Scientist: This site on adrenodoxin-like protein poses a mixed chemical problem: acidic side chains, which are costly to pull out of water, lie beside greasy ones along a helix and loop. How should a nanobody cover both?

The target is: MPSVTFILPDGSKKSYEAAEGETLLNLAHRNDPDLLEGACEGSLACSTCHVIVDPKFYDAVEMYNPISDEENDMLDLAFGLTETSRLGCQIKITKDIDGLCLTIPRGTRNISLDKQGND

The starting nanobody is: DVQLVESGGGLVQPGGSLRLSCAASGDASSFRPMGWYRQAPGKQRELVATISFRRRTKYADSVKGRFTISRDNAKNTVYLQMNSLRPEDTAVYYCNAAVLTSSGYLEDYWGQGTLVTVSS

Colleague: Every structure and outcome here is a computer prediction, not a measurement. Numbering runs sequentially along each chain, without an antibody scheme. Initially, the binder's CDR1 meets the target's Asp76, CDR2 spans Ile67 to Ser85, and CDR3 rests on Leu77 and Phe79. Each variant modifies the incumbent, the best design so far, and is compared with it.

Scientist: What does Phe53Leu/Ser102Ala do to the binder?

Colleague: The predicted effect is positive, making it the incumbent. In CDR2, Leu53 keeps phenylalanine's packing on the target's Leu81 and Thr82 and adds Glu83, though binder Arg54 loses its hydrogen bond to Glu83's backbone. Ala102 in CDR3 only grazes target Phe79. Neither substitution can be credited alone.

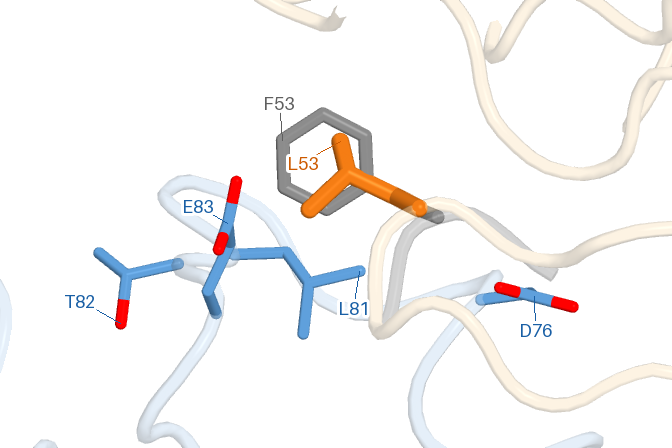
Phe53Leu beside target Leu81, Thr82 and Glu83, with the old side chain gray, the new one orange and target residues blue. Throughout, dashed lines are the polar contacts of just the one model drawn; some don't hold up in repeat predictions, and the text doesn't count them.

Scientist: And Arg55Lys/Ala102Trp/Gly104Arg?

Colleague: It is expected to hurt badly, and the model finds no reliable placement. Binder Arg55 had a salt bridge to target Glu83, while Ala102 and Gly104 skimmed Phe79. Lysine keeps the charge, so the added CDR3 bulk is one suspect.

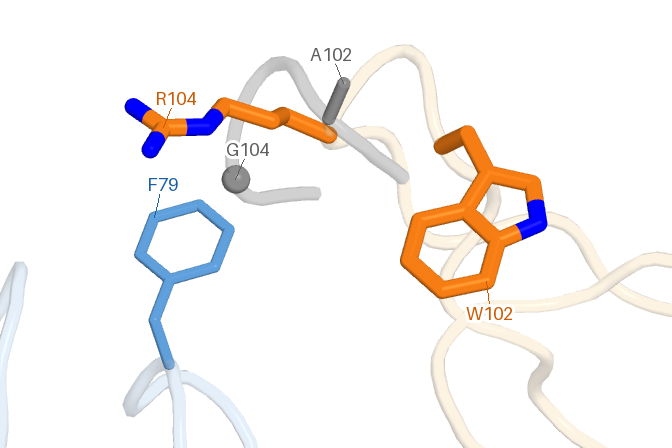
Gly104Arg and Ala102Trp near target Phe79, overlaid on the earlier pose.

Scientist: What about Arg54Gln/Tyr105Arg?

Colleague: This is predicted to improve binding and carries forward. Arg54 hydrogen-bonded to the target's Tyr58, Asn72 and Ser85 backbone; Gln54 instead packs on Ile67 and bonds to Thr82's backbone. Binder framework residue Asn73 gains packing on target Glu83. A shorter, neutral residue may fit better, but position 105, without steady contact either way, could contribute indirectly.

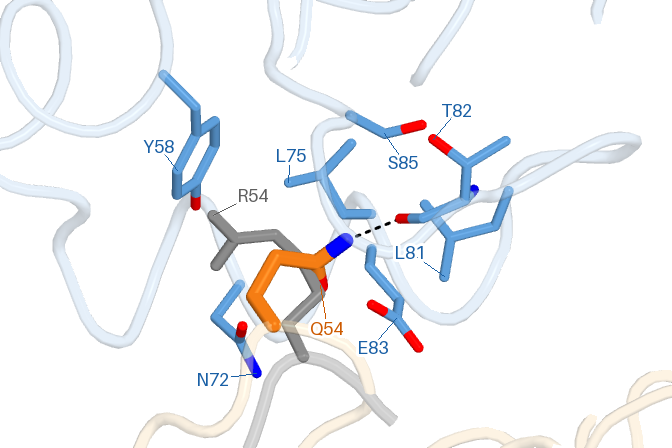
Arg54Gln among target Tyr58, Asn72, Thr82 and Ser85.

Scientist: How does Arg55Ile/Leu100Val/Arg105Tyr fare?

Colleague: By the model, it is far less likely to bind, and its pose is uncertain. Isoleucine cannot form Arg55's salt bridge, and valine has less reach than Leu100, which packed on the target's Leu77 and Phe79. The reversion at 105 further blurs the cause.

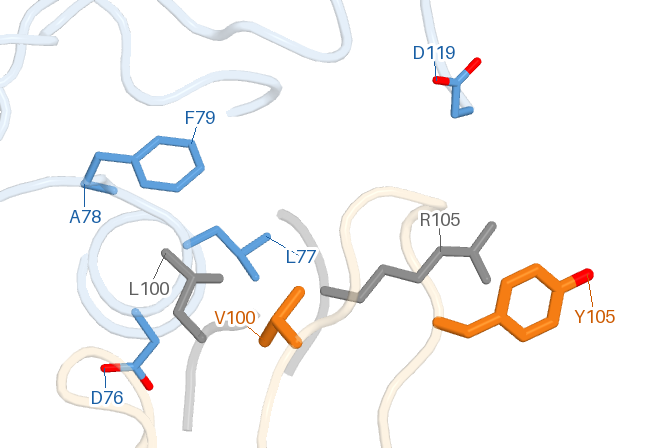
Leu100Val and Arg105Tyr overlaid on the earlier pose, with target Leu77, Phe79 and Asp119.

Scientist: Then Lys58Ser/Leu100Ile?

Colleague: The predicted effect is strongly negative, with no trustworthy pose. Binder Lys58 lay against target Asp69, so serine removes a positive charge near an acid. Isoleucine is as greasy as leucine but branches nearer the backbone, which might spoil the fit.

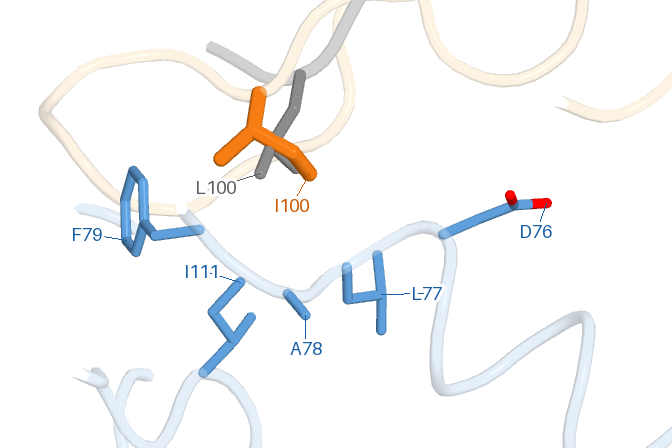
Leu100Ile near target Leu77 and Phe79.

Scientist: What happens with Leu100Tyr/Gly104Gln?

Colleague: Predicted binding is severely impaired, and no clear arrangement emerges. Both positions faced the target's Leu77 and Phe79. Larger, more polar side chains may crowd that patch, or the loop may need glycine's flexibility.

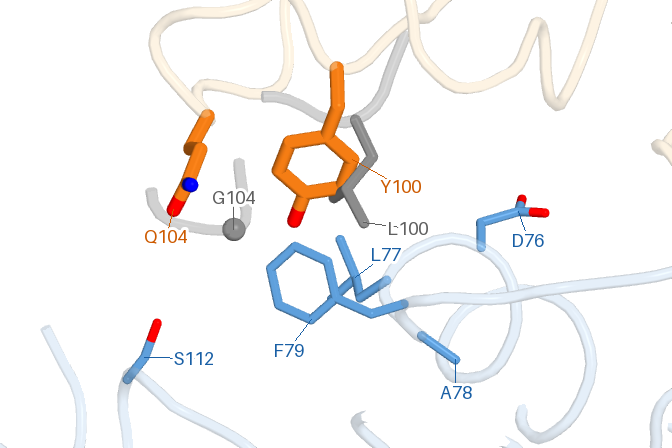
Leu100Tyr and Gly104Gln overlaid on the earlier pose beside target Leu77 and Phe79.

Scientist: And Leu53Gln/Gly104Thr?

Colleague: This is expected to hurt greatly, leaving the placement unresolved. Glutamine puts an amide where Leu53 covered the target's Leu81, Thr82 and Glu83, plausibly weakening hydrophobic packing. But Gly104 is also replaced, so the blame stays open.

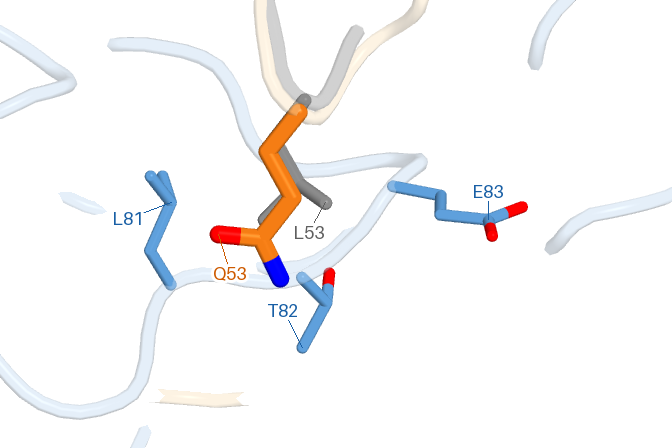
Leu53Gln beside target Leu81, Thr82 and Glu83.

Scientist: What of Pro33Lys/Arg56Trp/Gly104Leu?

Colleague: The model makes it much less likely to bind and offers no dependable pose. In CDR1, Pro33 sat against target Asp76. In CDR2, Arg56 paired with Asp69 and bonded to Ile67's backbone. Tryptophan cannot supply that charge, though any of these substitutions could be responsible.

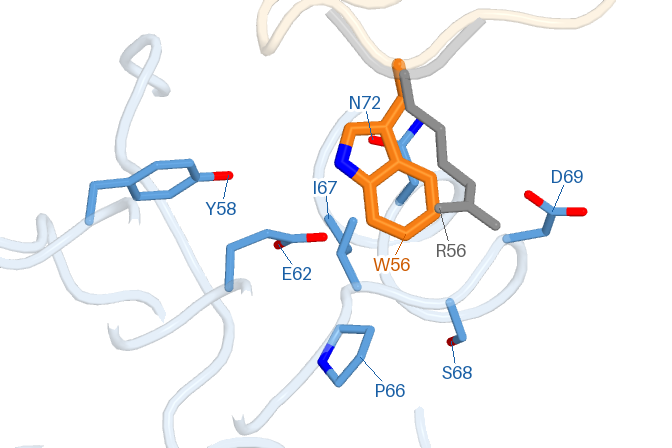
Arg56Trp overlaid on the earlier pose near target Ile67, Asp69 and Asn72.

Scientist: How about Leu53Phe/Gln54Tyr?

Colleague: Its predicted effect is sharply negative, without a credible pose. Phenylalanine already fitted at 53 in the starting design, so suspicion falls on tyrosine, whose rigid ring may not fit where Gln54 met the target's Ile67 and Thr82.

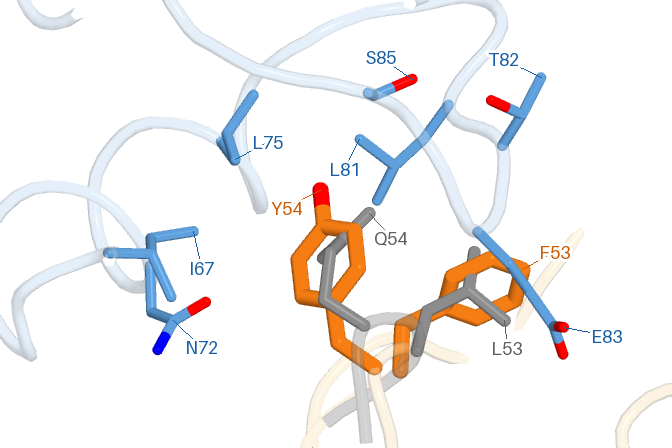
Gln54Tyr and Leu53Phe with target Ile67, Leu75, Leu81 and Thr82.

Scientist: And Ser30Asn/Leu53Phe/Gln54Leu?

Colleague: That is expected to help, and it becomes the incumbent. Leu54 packs on the target's Leu75 and Glu83, while its backbone hydrogen-bonds to Asn72. Phe53 covers Leu81 and Thr82, and its backbone bonds to Asp76. Binder Arg56 gives up target Ile67 but gains a salt bridge to Asp73, and binder Asn73 loses its packing on Glu83. Leucine may let CDR2 settle against the helix, although Asn30, with no steady contact, also changes.

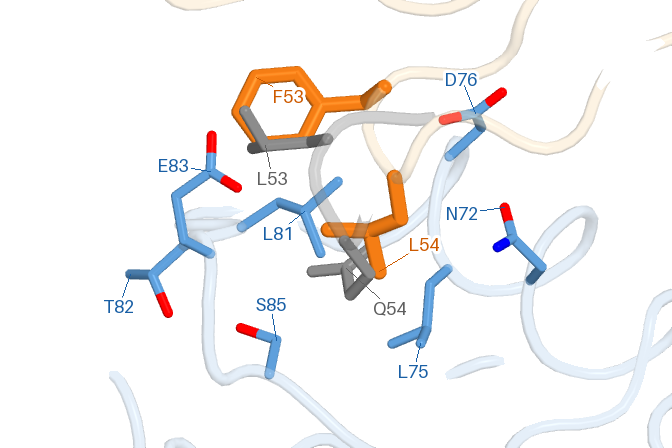
Gln54Leu and Leu53Phe against target Asn72, Leu75, Asp76 and Leu81.

Scientist: What does Leu54Ile do alone?

Colleague: It is predicted to impair binding. Ile54 touches the target's Asn72 and Glu83 but misses Leu75. The backbone hydrogen bonds from binder positions 53 and 54 disappear, and Arg56 returns to target Ile67, losing Asp73. Since these residues are isomers, shape appears to matter beyond greasiness.

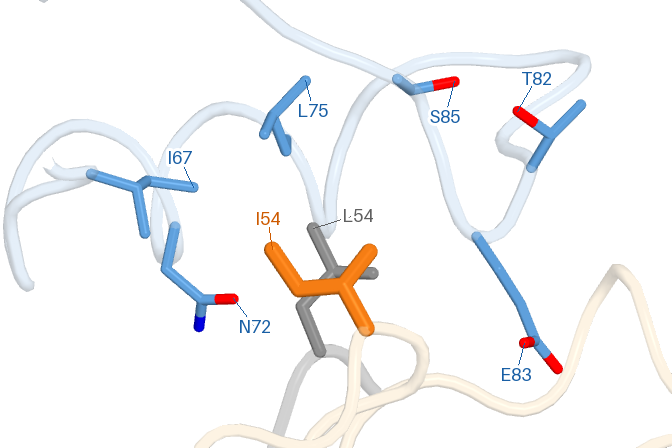
Leu54Ile near target Asn72, Leu75 and Glu83.

Scientist: And Ser52Thr?

Colleague: The model makes this more likely to bind, so it is kept. In CDR2, Thr52 preserves serine's hydrogen bond to target Asn72 and adds packing on Asp76. The extra methyl probably fills a small gap without sacrificing the hydroxyl.

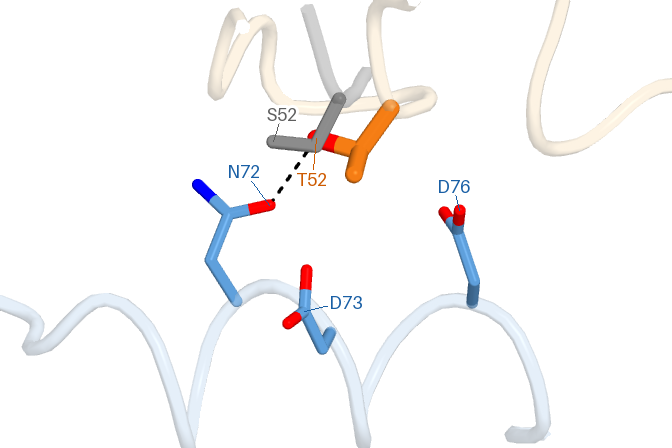
Ser52Thr beside target Asn72, Asp73 and Asp76.

Scientist: What about Arg56Ser/Leu100Ala?

Colleague: A large negative effect is predicted. Ser56 hydrogen-bonds to target Asp69 but loses arginine's salt bridges to Asp69 and Asp73, although binder Lys58 picks up Asp73. Ala100 leaves the target's Leu77 and Phe79, and binder Leu106 also loses Leu77. Charge pairing and hydrophobic cover shrink together, so their costs cannot be separated.

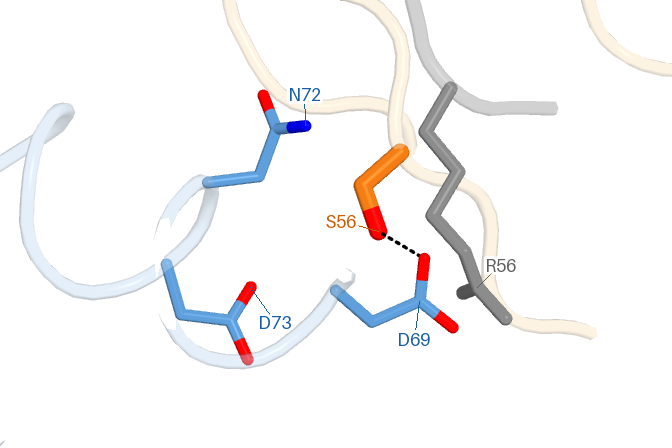
Arg56Ser near target Asp69, Asn72 and Asp73.

Scientist: How does Thr52Ser/Arg55Gly compare?

Colleague: It is expected to hurt. Ser52 loses the packing on target Asp76, and Gly55 loses the salt bridge to Glu83, while binder Lys58 gains one to Asp73. Reversing threonine may explain much of the decline, so Arg55 need not be indispensable.

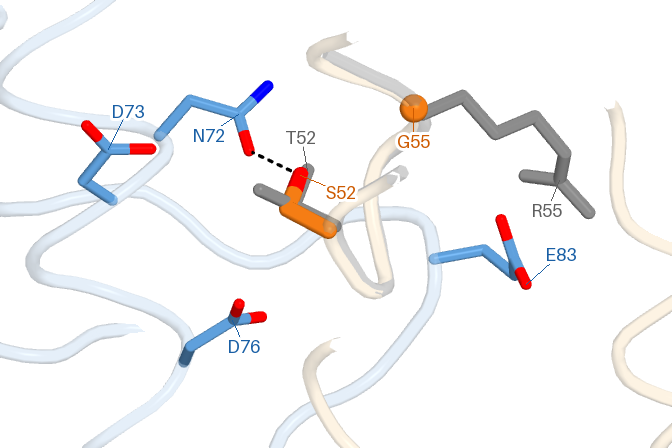
Thr52Ser and Arg55Gly with target Asn72, Asp76 and Glu83.

Scientist: And Leu100Tyr/Ala102Phe/Gly104Tyr?

Colleague: By the model, binding becomes far less likely. Both tyrosines pack on target Phe79, and Tyr100 bonds to Leu77's backbone, but Phe102 finds no steady partner. Binder positions 100 and 106 both stop packing on Leu77, which perhaps outweighs the new contacts, including Phe53's with target Glu83.

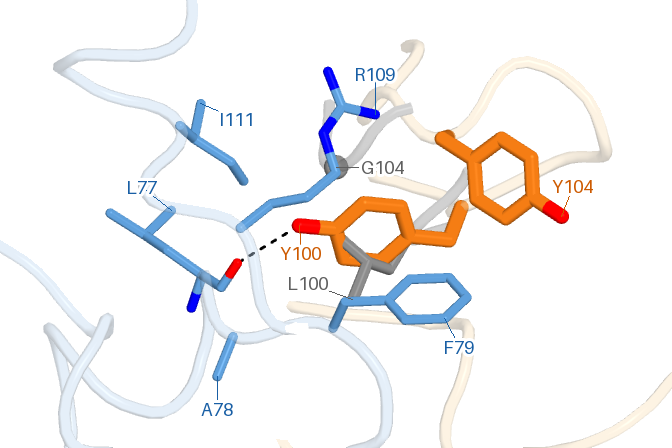
Leu100Tyr and Gly104Tyr near target Leu77 and Phe79, with the old binder overlaid on the new pose.

Scientist: What about Thr52Ser/Ala98Gly?

Colleague: It is predicted to impair binding severely. Ser52 again keeps target Asn72 and loses Asp76, but position 98 in CDR3 has no steady contact before or after. The contacts do not explain so large a drop; glycine might loosen the loop's base.

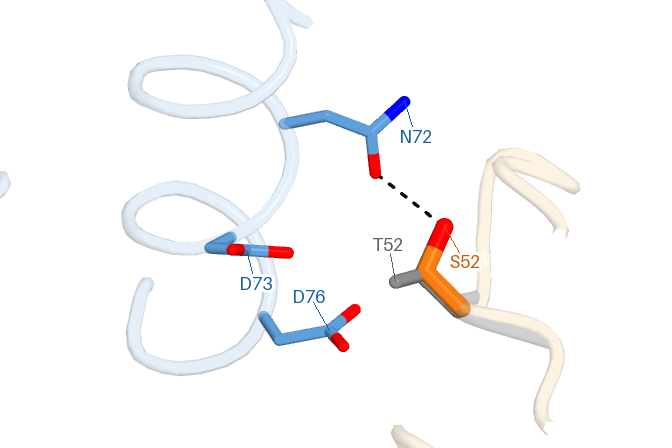
Thr52Ser near target Asn72, Asp73 and Asp76.

Scientist: Which design is best overall?

Colleague: The one carrying Ser30Asn/Ser52Thr/Arg54Leu/Ser102Ala/Tyr105Arg, with Phe53 restored. It is predicted to bind far better than the start, and its modelled interface is confident.

Its sequence is: DVQLVESGGGLVQPGGSLRLSCAASGDASNFRPMGWYRQAPGKQRELVATITFLRRTKYADSVKGRFTISRDNAKNTVYLQMNSLRPEDTAVYYCNAAVLTASGRLEDYWGQGTLVTVSS

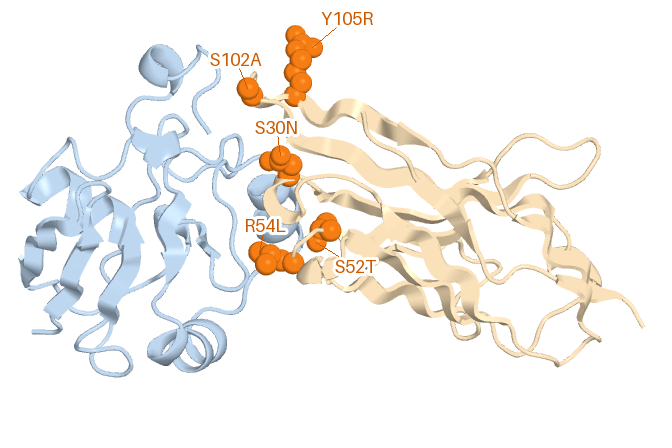
The final complex, with the target pale blue, the binder pale orange and side chains differing from the start as orange spheres.

Scientist: So what does this target want from a binder?

Colleague: The predictions favor a close-fitting CDR2: Thr52 against the target's Asn72 and Asp76, Phe53 or leucine over Leu81, and Leu54 reaching Leu75. Positive charges complement the acids, with binder Arg56 pairing with Asp69 and Asp73, and Arg55 with Glu83. Binder Arg32 and Pro33 hold target Asp76, and framework Asn73 bonds to Glu83, though none is tested alone. In CDR3, Leu100 covers the target's Leu77 and Phe79, helped by Leu106 on Leu77.

The clearest evidence favors threonine over serine at binder position 52, and leucine over isoleucine at 54. The predictions also discourage tyrosine at 54, glycine at 98, and replacing Arg56, Leu100 or Gly104, but those warnings come only from combined substitutions.